# Editing a minibinder against a bacterial aldolase

The target is a bacterial 4-hydroxy-4-methyl-2-oxoglutarate aldolase.

Target sequence: MTFHTADLSDGFPDKTRVPEPLFTNYGGRVRLSGPVATVRVRDDNVLVREALETVPEGTVVVVDGGGSKRCALVGGNLAKTAAERGLGGIVVNGCVRDAHELAALDLGVLALATHPKKSAKNGTGERDVPVLLGGVEIAPGEYLYADADGLLVSPERLL

Starting binder: QSELERAREAMDEAHEQYLEAFYKSGGKPASSSEESERRRRQAFERWLAYQLAKAKEKKAKGEEDDDDLDAEFLEAALKAAKAQ

Here is the predicted structure of the unmutated complex.
Amino acid sequence: MTFHTADLSDGFPDKTRVPEPLFTNYGGRVRLSGPVATVRVRDDNVLVREALETVPEGTVVVVDGGGSKRCALVGGNLAKTAAERGLGGIVVNGCVRDAHELAALDLGVLALATHPKKSAKNGTGERDVPVLLGGVEIAPGEYLYADADGLLVSPERLL
Amino acid sequence: QSELERAREAMDEAHEQYLEAFYKSGGKPASSSEESERRRRQAFERWLAYQLAKAKEKKAKGEEDDDDLDAEFLEAALKAAKAQ
């Protein structure tokens, strides 16, 4: 139930990959874990919203925004929806906003930074494709584990 | 059963069918298949329809939020999705 990424790394060295430590947790929950669903977008969050509203409970949604710091892909309202739906967490290769609202949620929300500007709503991008996160490729159905020390990705469930 | 409830049920069913097709095609991080891609388009179409129904209900109740998806966008996107 409780895990430490350092212990998982030591216990499963051949299965775990470590994204570069680029992300800050803006959410109120220190640990996040679960099966991964991916979204690949560029400054547009329509598919991000769809994912956060439709993936199964326990899912960690990994949003590959290409590292963009031009706008936020996830704000307080979407993160609240994800927390209410019992998602495993949100990881954004890009920015989030409404940091004070995120901090109050029982959900891990990792991102590169905050940005006050909302994203476009054109509906471009792809769901459920391999994405890059901190130099590591992550595919739908893999597993992600995160705590205060960082992130681990595994092709299979470790816990 | 309301229009919004029917749209929600249709969305849930289409998403479930997509997940079944997606994981059947590979069982792991998948290469897409023809069935999986068709189910993905259908799931997105149903989600757009649900979002439109929700937006209409919020407008009728005076509960619109500037974070909500715009009804004009949703109508255009849904029309485009049905045309494929």

All structures and binding outcomes described here are computed predictions, not measurements.

## 1. K28T, R40M, D67E

With K28T, R40M and D67E, computed binding goes down sharply from the starting design, which remains the current lead. The mutant has no reliable placement on the target. In the lead, binder Arg40 and Asp67 form salt bridges with target Glu50 and Arg97, respectively, while binder Lys28 makes no lasting contact. Methionine's lack of charge or glutamate's extra length may upset these pairings.

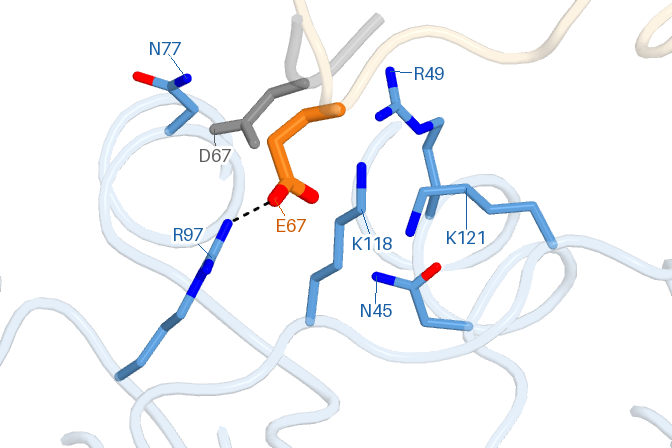
D67E near target Arg49, Asn77 and Arg97, with the old side chain gray, the new one orange and target residues blue. Here and below, any dashes link polar atoms that lie close in one sampled model; the text follows the consensus of the predictions, so the two can differ.

## 2. F22D, F44L, D67N

The mutant carrying F22D, F44L and D67N is predicted to bind far worse, and its position is uncertain. Binder Phe22 normally rests against target Asp128 and Pro140, where an aspartate could meet repulsion. The other edits shrink the side chain covering target Val46, Leu47 and Glu50 and remove the charge facing target Arg97.

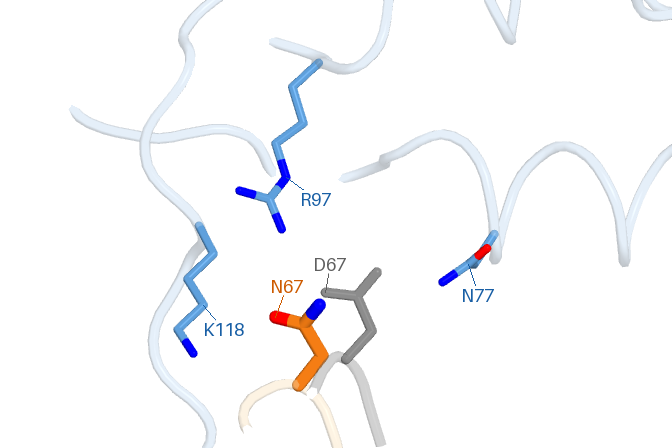
D67N with target Asn77, Arg97 and Lys118.

## 3. A43L, K54S, F73Y

Together, A43L, K54S and F73Y come out far behind in the prediction. Binder Tyr73, in helix 3, meets target Val46 and Asn122 as phenylalanine does. Binder Leu43 only grazes the target, and Ser54 gives up a marginal contact with target Glu53. These small differences do not explain the drop.

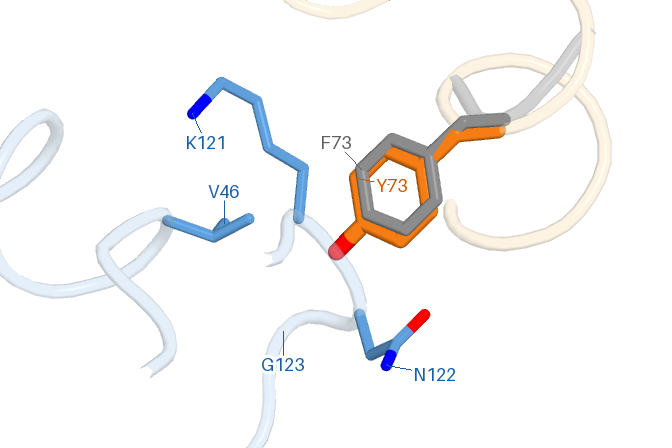
F73Y with target Val46, Lys121, Asn122 and Gly123.

## 4. M11N, P29Y, W47I

Combining M11N, P29Y and W47I is expected to reduce affinity greatly. No dependable complex emerges. The lead's Trp47, in helix 2, spans target Val46, Arg49 and Glu50 and hydrogen-bonds to Glu53, a surface isoleucine may be too small to cover. Binder Met11, which leans on target Thr54, also turns polar, and losing Pro29 may loosen a binder loop.

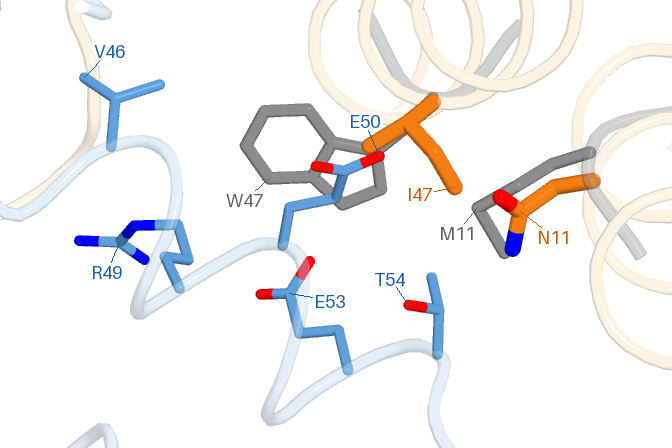
W47I and M11N overlaid on the earlier design's pose, near target Val46, Arg49, Glu50 and Thr54.

## 5. L19W, F44I, L69E

Computed binding goes down with L19W, F44I and L69E. Binder Trp19 reaches beyond target Pro56 to Ala37, Val55 and the Thr54 backbone, and binder Glu69 gains a salt bridge to target Arg49. However, binder Ile44 loses phenylalanine's contact with target Val46 and Leu47. That hydrophobic packing may be worth more than the gains.

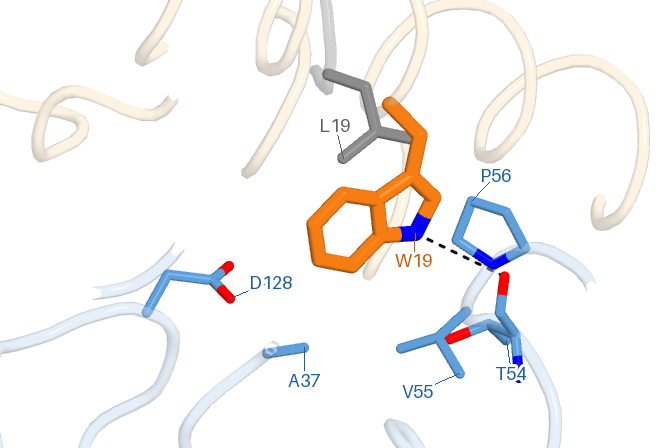
L19W with target Ala37, Thr54, Val55 and Pro56.

## 6. M11Y, H15F, F73E

The edits M11Y, H15F and F73E put this mutant far behind in the prediction, without a trustworthy pose. Binder Met11 and His15 both lie against target Thr54, which larger side chains might crowd. Binder Glu73 also brings a charge to where a ring covers the target's nonpolar Val46.

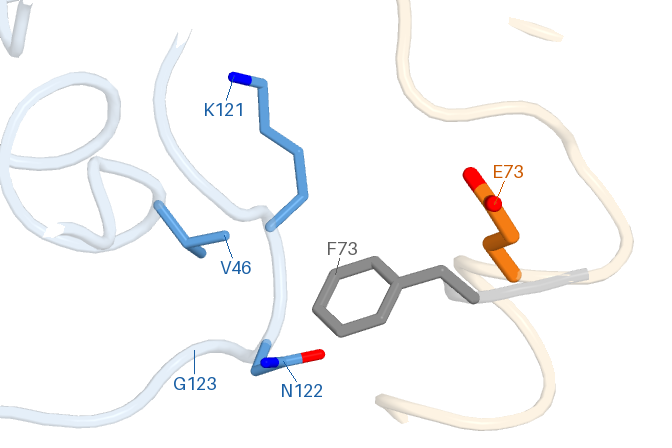
F73E overlaid on the earlier design's pose, near target Val46 and Asn122.

## 7. H15W, Y18N, A43R

With H15W, Y18N and A43R, the design is predicted to bind much worse. Binder Trp15 extends from target Thr54 to Glu50 and Arg127, but binder Arg43 finds no partner. Binder Asn18 loses tyrosine's hydrogen bond and packing with target Asp128, and binder Phe22 leaves target Asp128 and Pro140. This stretch of helix 1 appears to lose its hold.

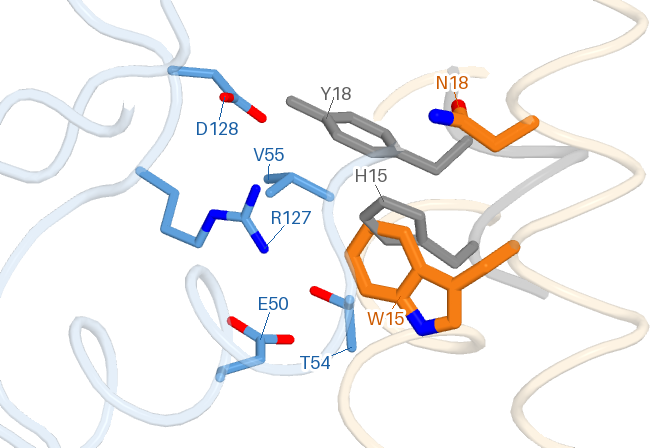
H15W and Y18N with target Glu50, Thr54, Arg127 and Asp128.

## 8. L19Y, A30G, R40Y

Computed binding goes up with L19Y, A30G and R40Y, and all three carry forward as the current lead. Where leucine meets only target Pro56, binder Tyr19 also covers target Thr54 and Val55 and hydrogen-bonds to Thr54 and Arg127. Binder Tyr40 trades a salt bridge with target Glu50 for a hydrogen bond and packing, removing a positive charge beside target Arg127. Tyrosine plausibly suits this mixed surface by combining a flat ring with an uncharged polar tip. Binder Gly30 makes no lasting contact, though no edit's share is isolated.

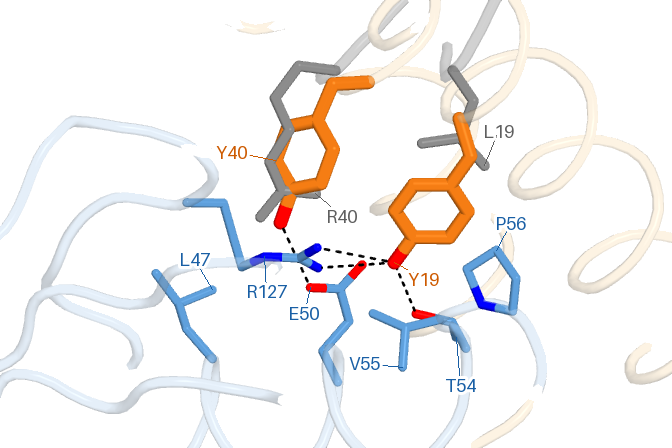
R40Y and L19Y with target Glu50, Thr54, Pro56 and Arg127.

## 9. S32K, W47F, Q51H

Combining S32K, W47F and Q51H is expected to enhance affinity, and this mutant becomes the current lead. Unlike serine, binder Lys32 reaches from its loop to the backbone of target Arg127, forming a hydrogen bond, and lies along target Asp128. Binder Phe47 still covers target Val46, Arg49 and Glu50 but gives up the hydrogen bond to Glu53, while binder His51 preserves glutamine's bond to that residue. Binder Arg8 also gains a bond to the target Glu53 backbone. The added loop contact may help, but the credit cannot be divided.

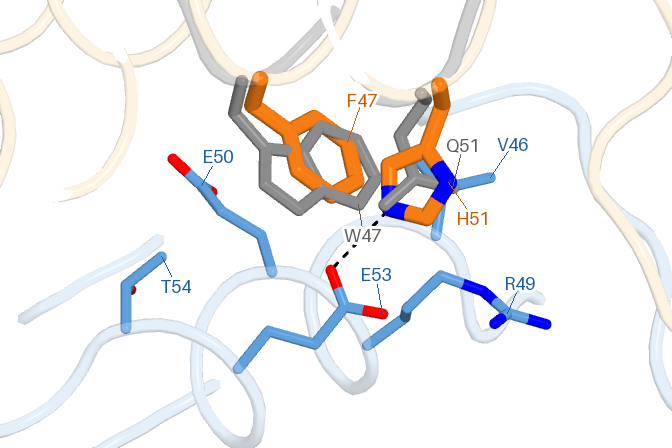
W47F and Q51H with target Val46, Arg49, Glu50 and Glu53.

## 10. F44Y, D65N, F73L

The mutant with F44Y, D65N and F73L comes out far behind in the prediction, with its placement unresolved. The lead's Phe44 touches target Leu47 and Glu50, and its Phe73 covers target Val46, Asn122 and Gly123. An added hydroxyl or a lost ring may fit these sites poorly. Binder Asp65 only brushes target Asn77.

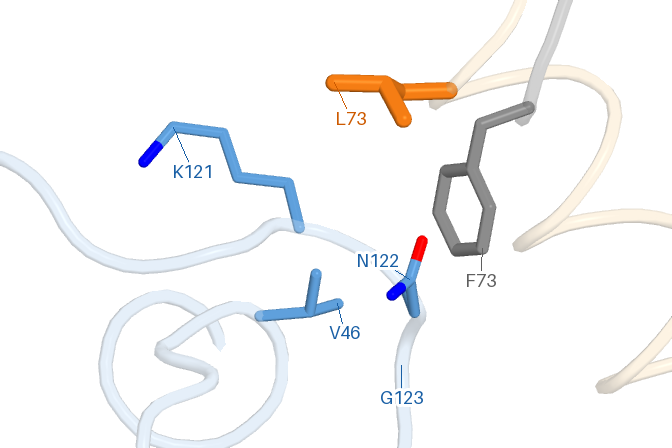
F73L overlaid on the earlier design's pose, near target Val46, Asn122 and Gly123.

## 11. H15N, F47R, F73E

After H15N, F47R and F73E, computed binding goes down steeply and no clear pose remains. The binder's Phe47 and Phe73 both become charged, probably stripping nonpolar cover from target Val46, and binder Arg47 could repel target Arg49. Binder Asn15 may also miss histidine's hydrogen bond to target Glu50.

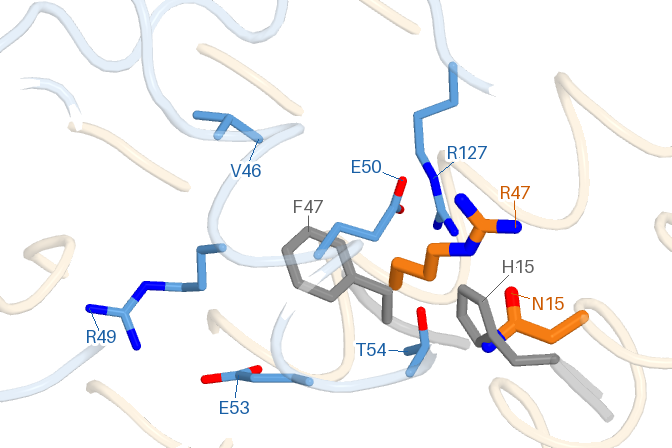
F47R and H15N with target Val46, Arg49, Glu50 and Thr54.

## 12. H15R, Y40F, D65N

The set H15R, Y40F and D65N is expected to reduce affinity greatly. In the lead, His15 and Tyr40 both hydrogen-bond to target Glu50. Phenylalanine lacks the necessary hydroxyl, and arginine may be unwelcome near target Arg127, but the mutant's pose is too uncertain to confirm either idea.

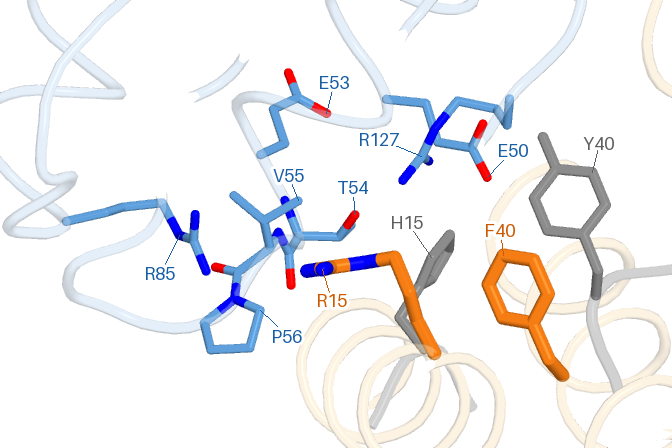
H15R and Y40F overlaid on the earlier design's pose, near target Glu50, Thr54 and Arg127.

## 13. Y23F, K32R, H51R

With Y23F, K32R and H51R, the design is predicted to bind worse. Binder Phe23 retains contact with target Pro140 and Gly141. Binder Arg32 keeps the bond to the target Arg127 backbone but leaves Asp128. Binder Arg51 forms a salt bridge with target Glu53 while approaching target Arg49, whose like charge may offset the gain. Binder Phe47 also slips off target Val46.

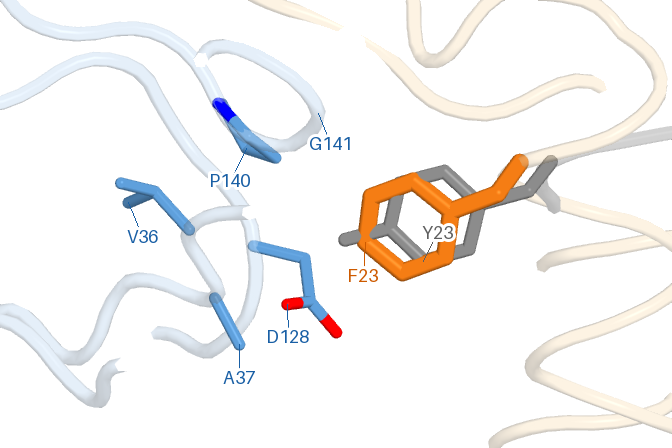
Y23F with target Asp128, Pro140 and Gly141.

## 14. Y18N, Y23T, D65Q

Together, Y18N, Y23T and D65Q fall far behind in the prediction, yielding no convincing complex. Binder helix 1 loses the rings that meet target Asp128, Pro140 and Gly141, and the short replacements probably cannot span the gap. Binder position 65 has little contact to lose.

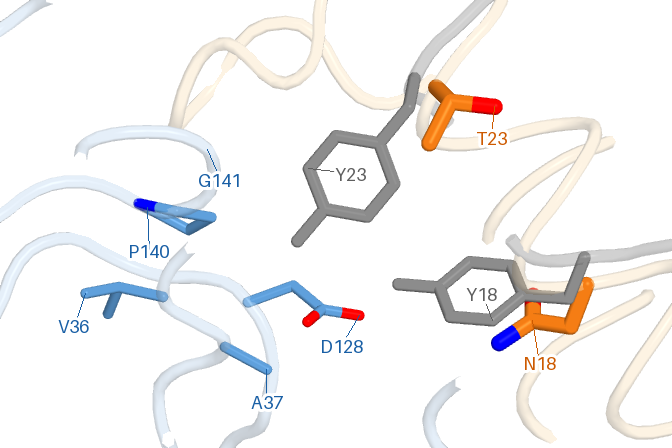
Y23T and Y18N with target Asp128, Pro140 and Gly141.

## 15. Y18R, F44R, D66W

For Y18R, F44R and D66W, computed binding goes down heavily, and the pose is unreliable. The arginines might seem suited to target Asp128 and Glu50, but they replace rings whose packing may matter more than charge pairing. Binder Trp66 also cannot reproduce aspartate's salt bridge with target Lys118.

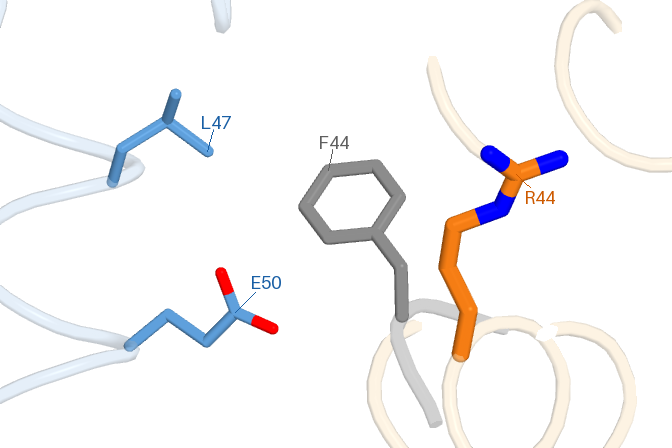
F44R overlaid on the earlier design's pose, near target Leu47 and Glu50.

## 16. Y19L, Y40R, H51R

Making Y19L, Y40R and H51R is expected to reduce affinity. Binder Leu19 retreats to target Pro56 alone, losing the hydrogen bonds to target Thr54 and Arg127. Binder Arg40 and Arg51 pair with target Glu50 and Glu53 but sit near target Arg127 and Arg49, respectively, and binder Lys32 disengages. Neighboring positive charges may again undercut the salt bridges.

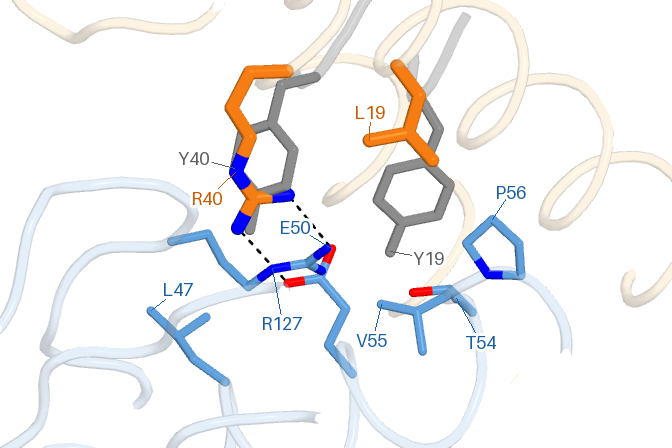
Y40R and Y19L with target Glu50, Thr54, Pro56 and Arg127.

## 17. Y19H, Y23G, F47Y

The mutant bearing Y19H, Y23G and F47Y comes out behind in the prediction. Binder His19 reaches only target Pro56, and binder Gly23 loses target Pro140 and Gly141. Binder Tyr47 gains a hydrogen bond to target Glu53 but leaves Val46 and Arg49. The lost packing probably outweighs the new bond.

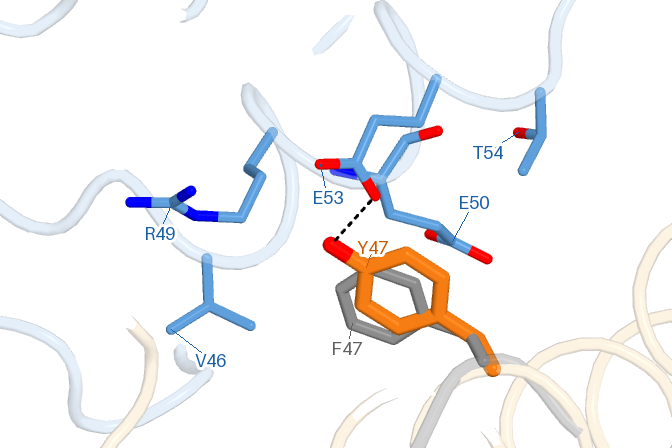
F47Y with target Val46, Arg49, Glu50 and Glu53.

## 18. Y18R, D67Q, D68Q

With Y18R, D67Q and D68Q, the design is predicted to bind far worse and cannot be placed reliably. The lead's Asp67 hydrogen-bonds to target Asn77 and forms a salt bridge with Arg97 that glutamine cannot make. Binder Asp68 is peripheral, but losing binder Tyr18 from target Asp128 could also contribute.

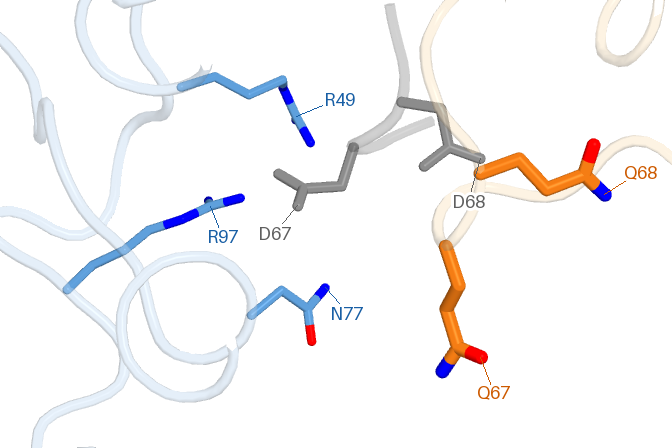
D67Q and D68Q overlaid on the earlier design's pose, near target Arg49, Asn77 and Arg97.

## The resulting design

Mutant 9 is the best overall and is predicted to bind far better than the start. It carries L19Y, A30G, S32K, R40Y, W47F and Q51H.

Final binder: QSELERAREAMDEAHEQYYEAFYKSGGKPGSKSEESERRYRQAFERFLAYHLAKAKEKKAKGEEDDDDLDAEFLEAALKAAKAQ

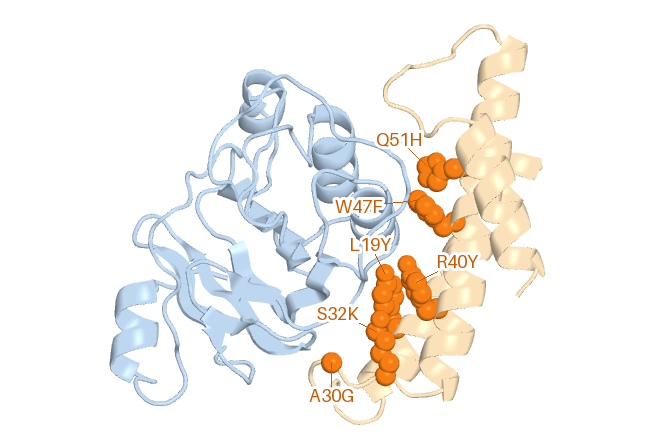
The final complex, with the target pale blue, the binder pale orange and side chains that differ from the start as orange spheres.

## What this target wants from a binder

Because the edits come in groups, preferences at single positions are inferences. Along binder helix 1, the predictions favor rings: His15 at target Glu50 and Thr54, Tyr18 at target Asp128, Tyr19 bridging target Thr54 and Arg127, and Phe22 and Tyr23 around target Pro140.

On helices 2 and 3, they favor phenylalanine at binder positions 44, 47 and 73, covering the patch around target Val46 and Leu47. Target Glu50 and Glu53 have arginine neighbors and seem best served by neutral hydrogen-bonding partners such as binder Tyr40 and His51. Charged side chains fit better in the binder's loops, with Lys32 reaching target Asp128, Asp66 pairing with target Lys118, and Asp67 with target Arg97.

The predictions disfavor replacing interface rings with small or charged side chains, placing arginine beside target Arg49 or Arg127, altering binder Asp67, and gaining a polar bond at the cost of hydrophobic packing.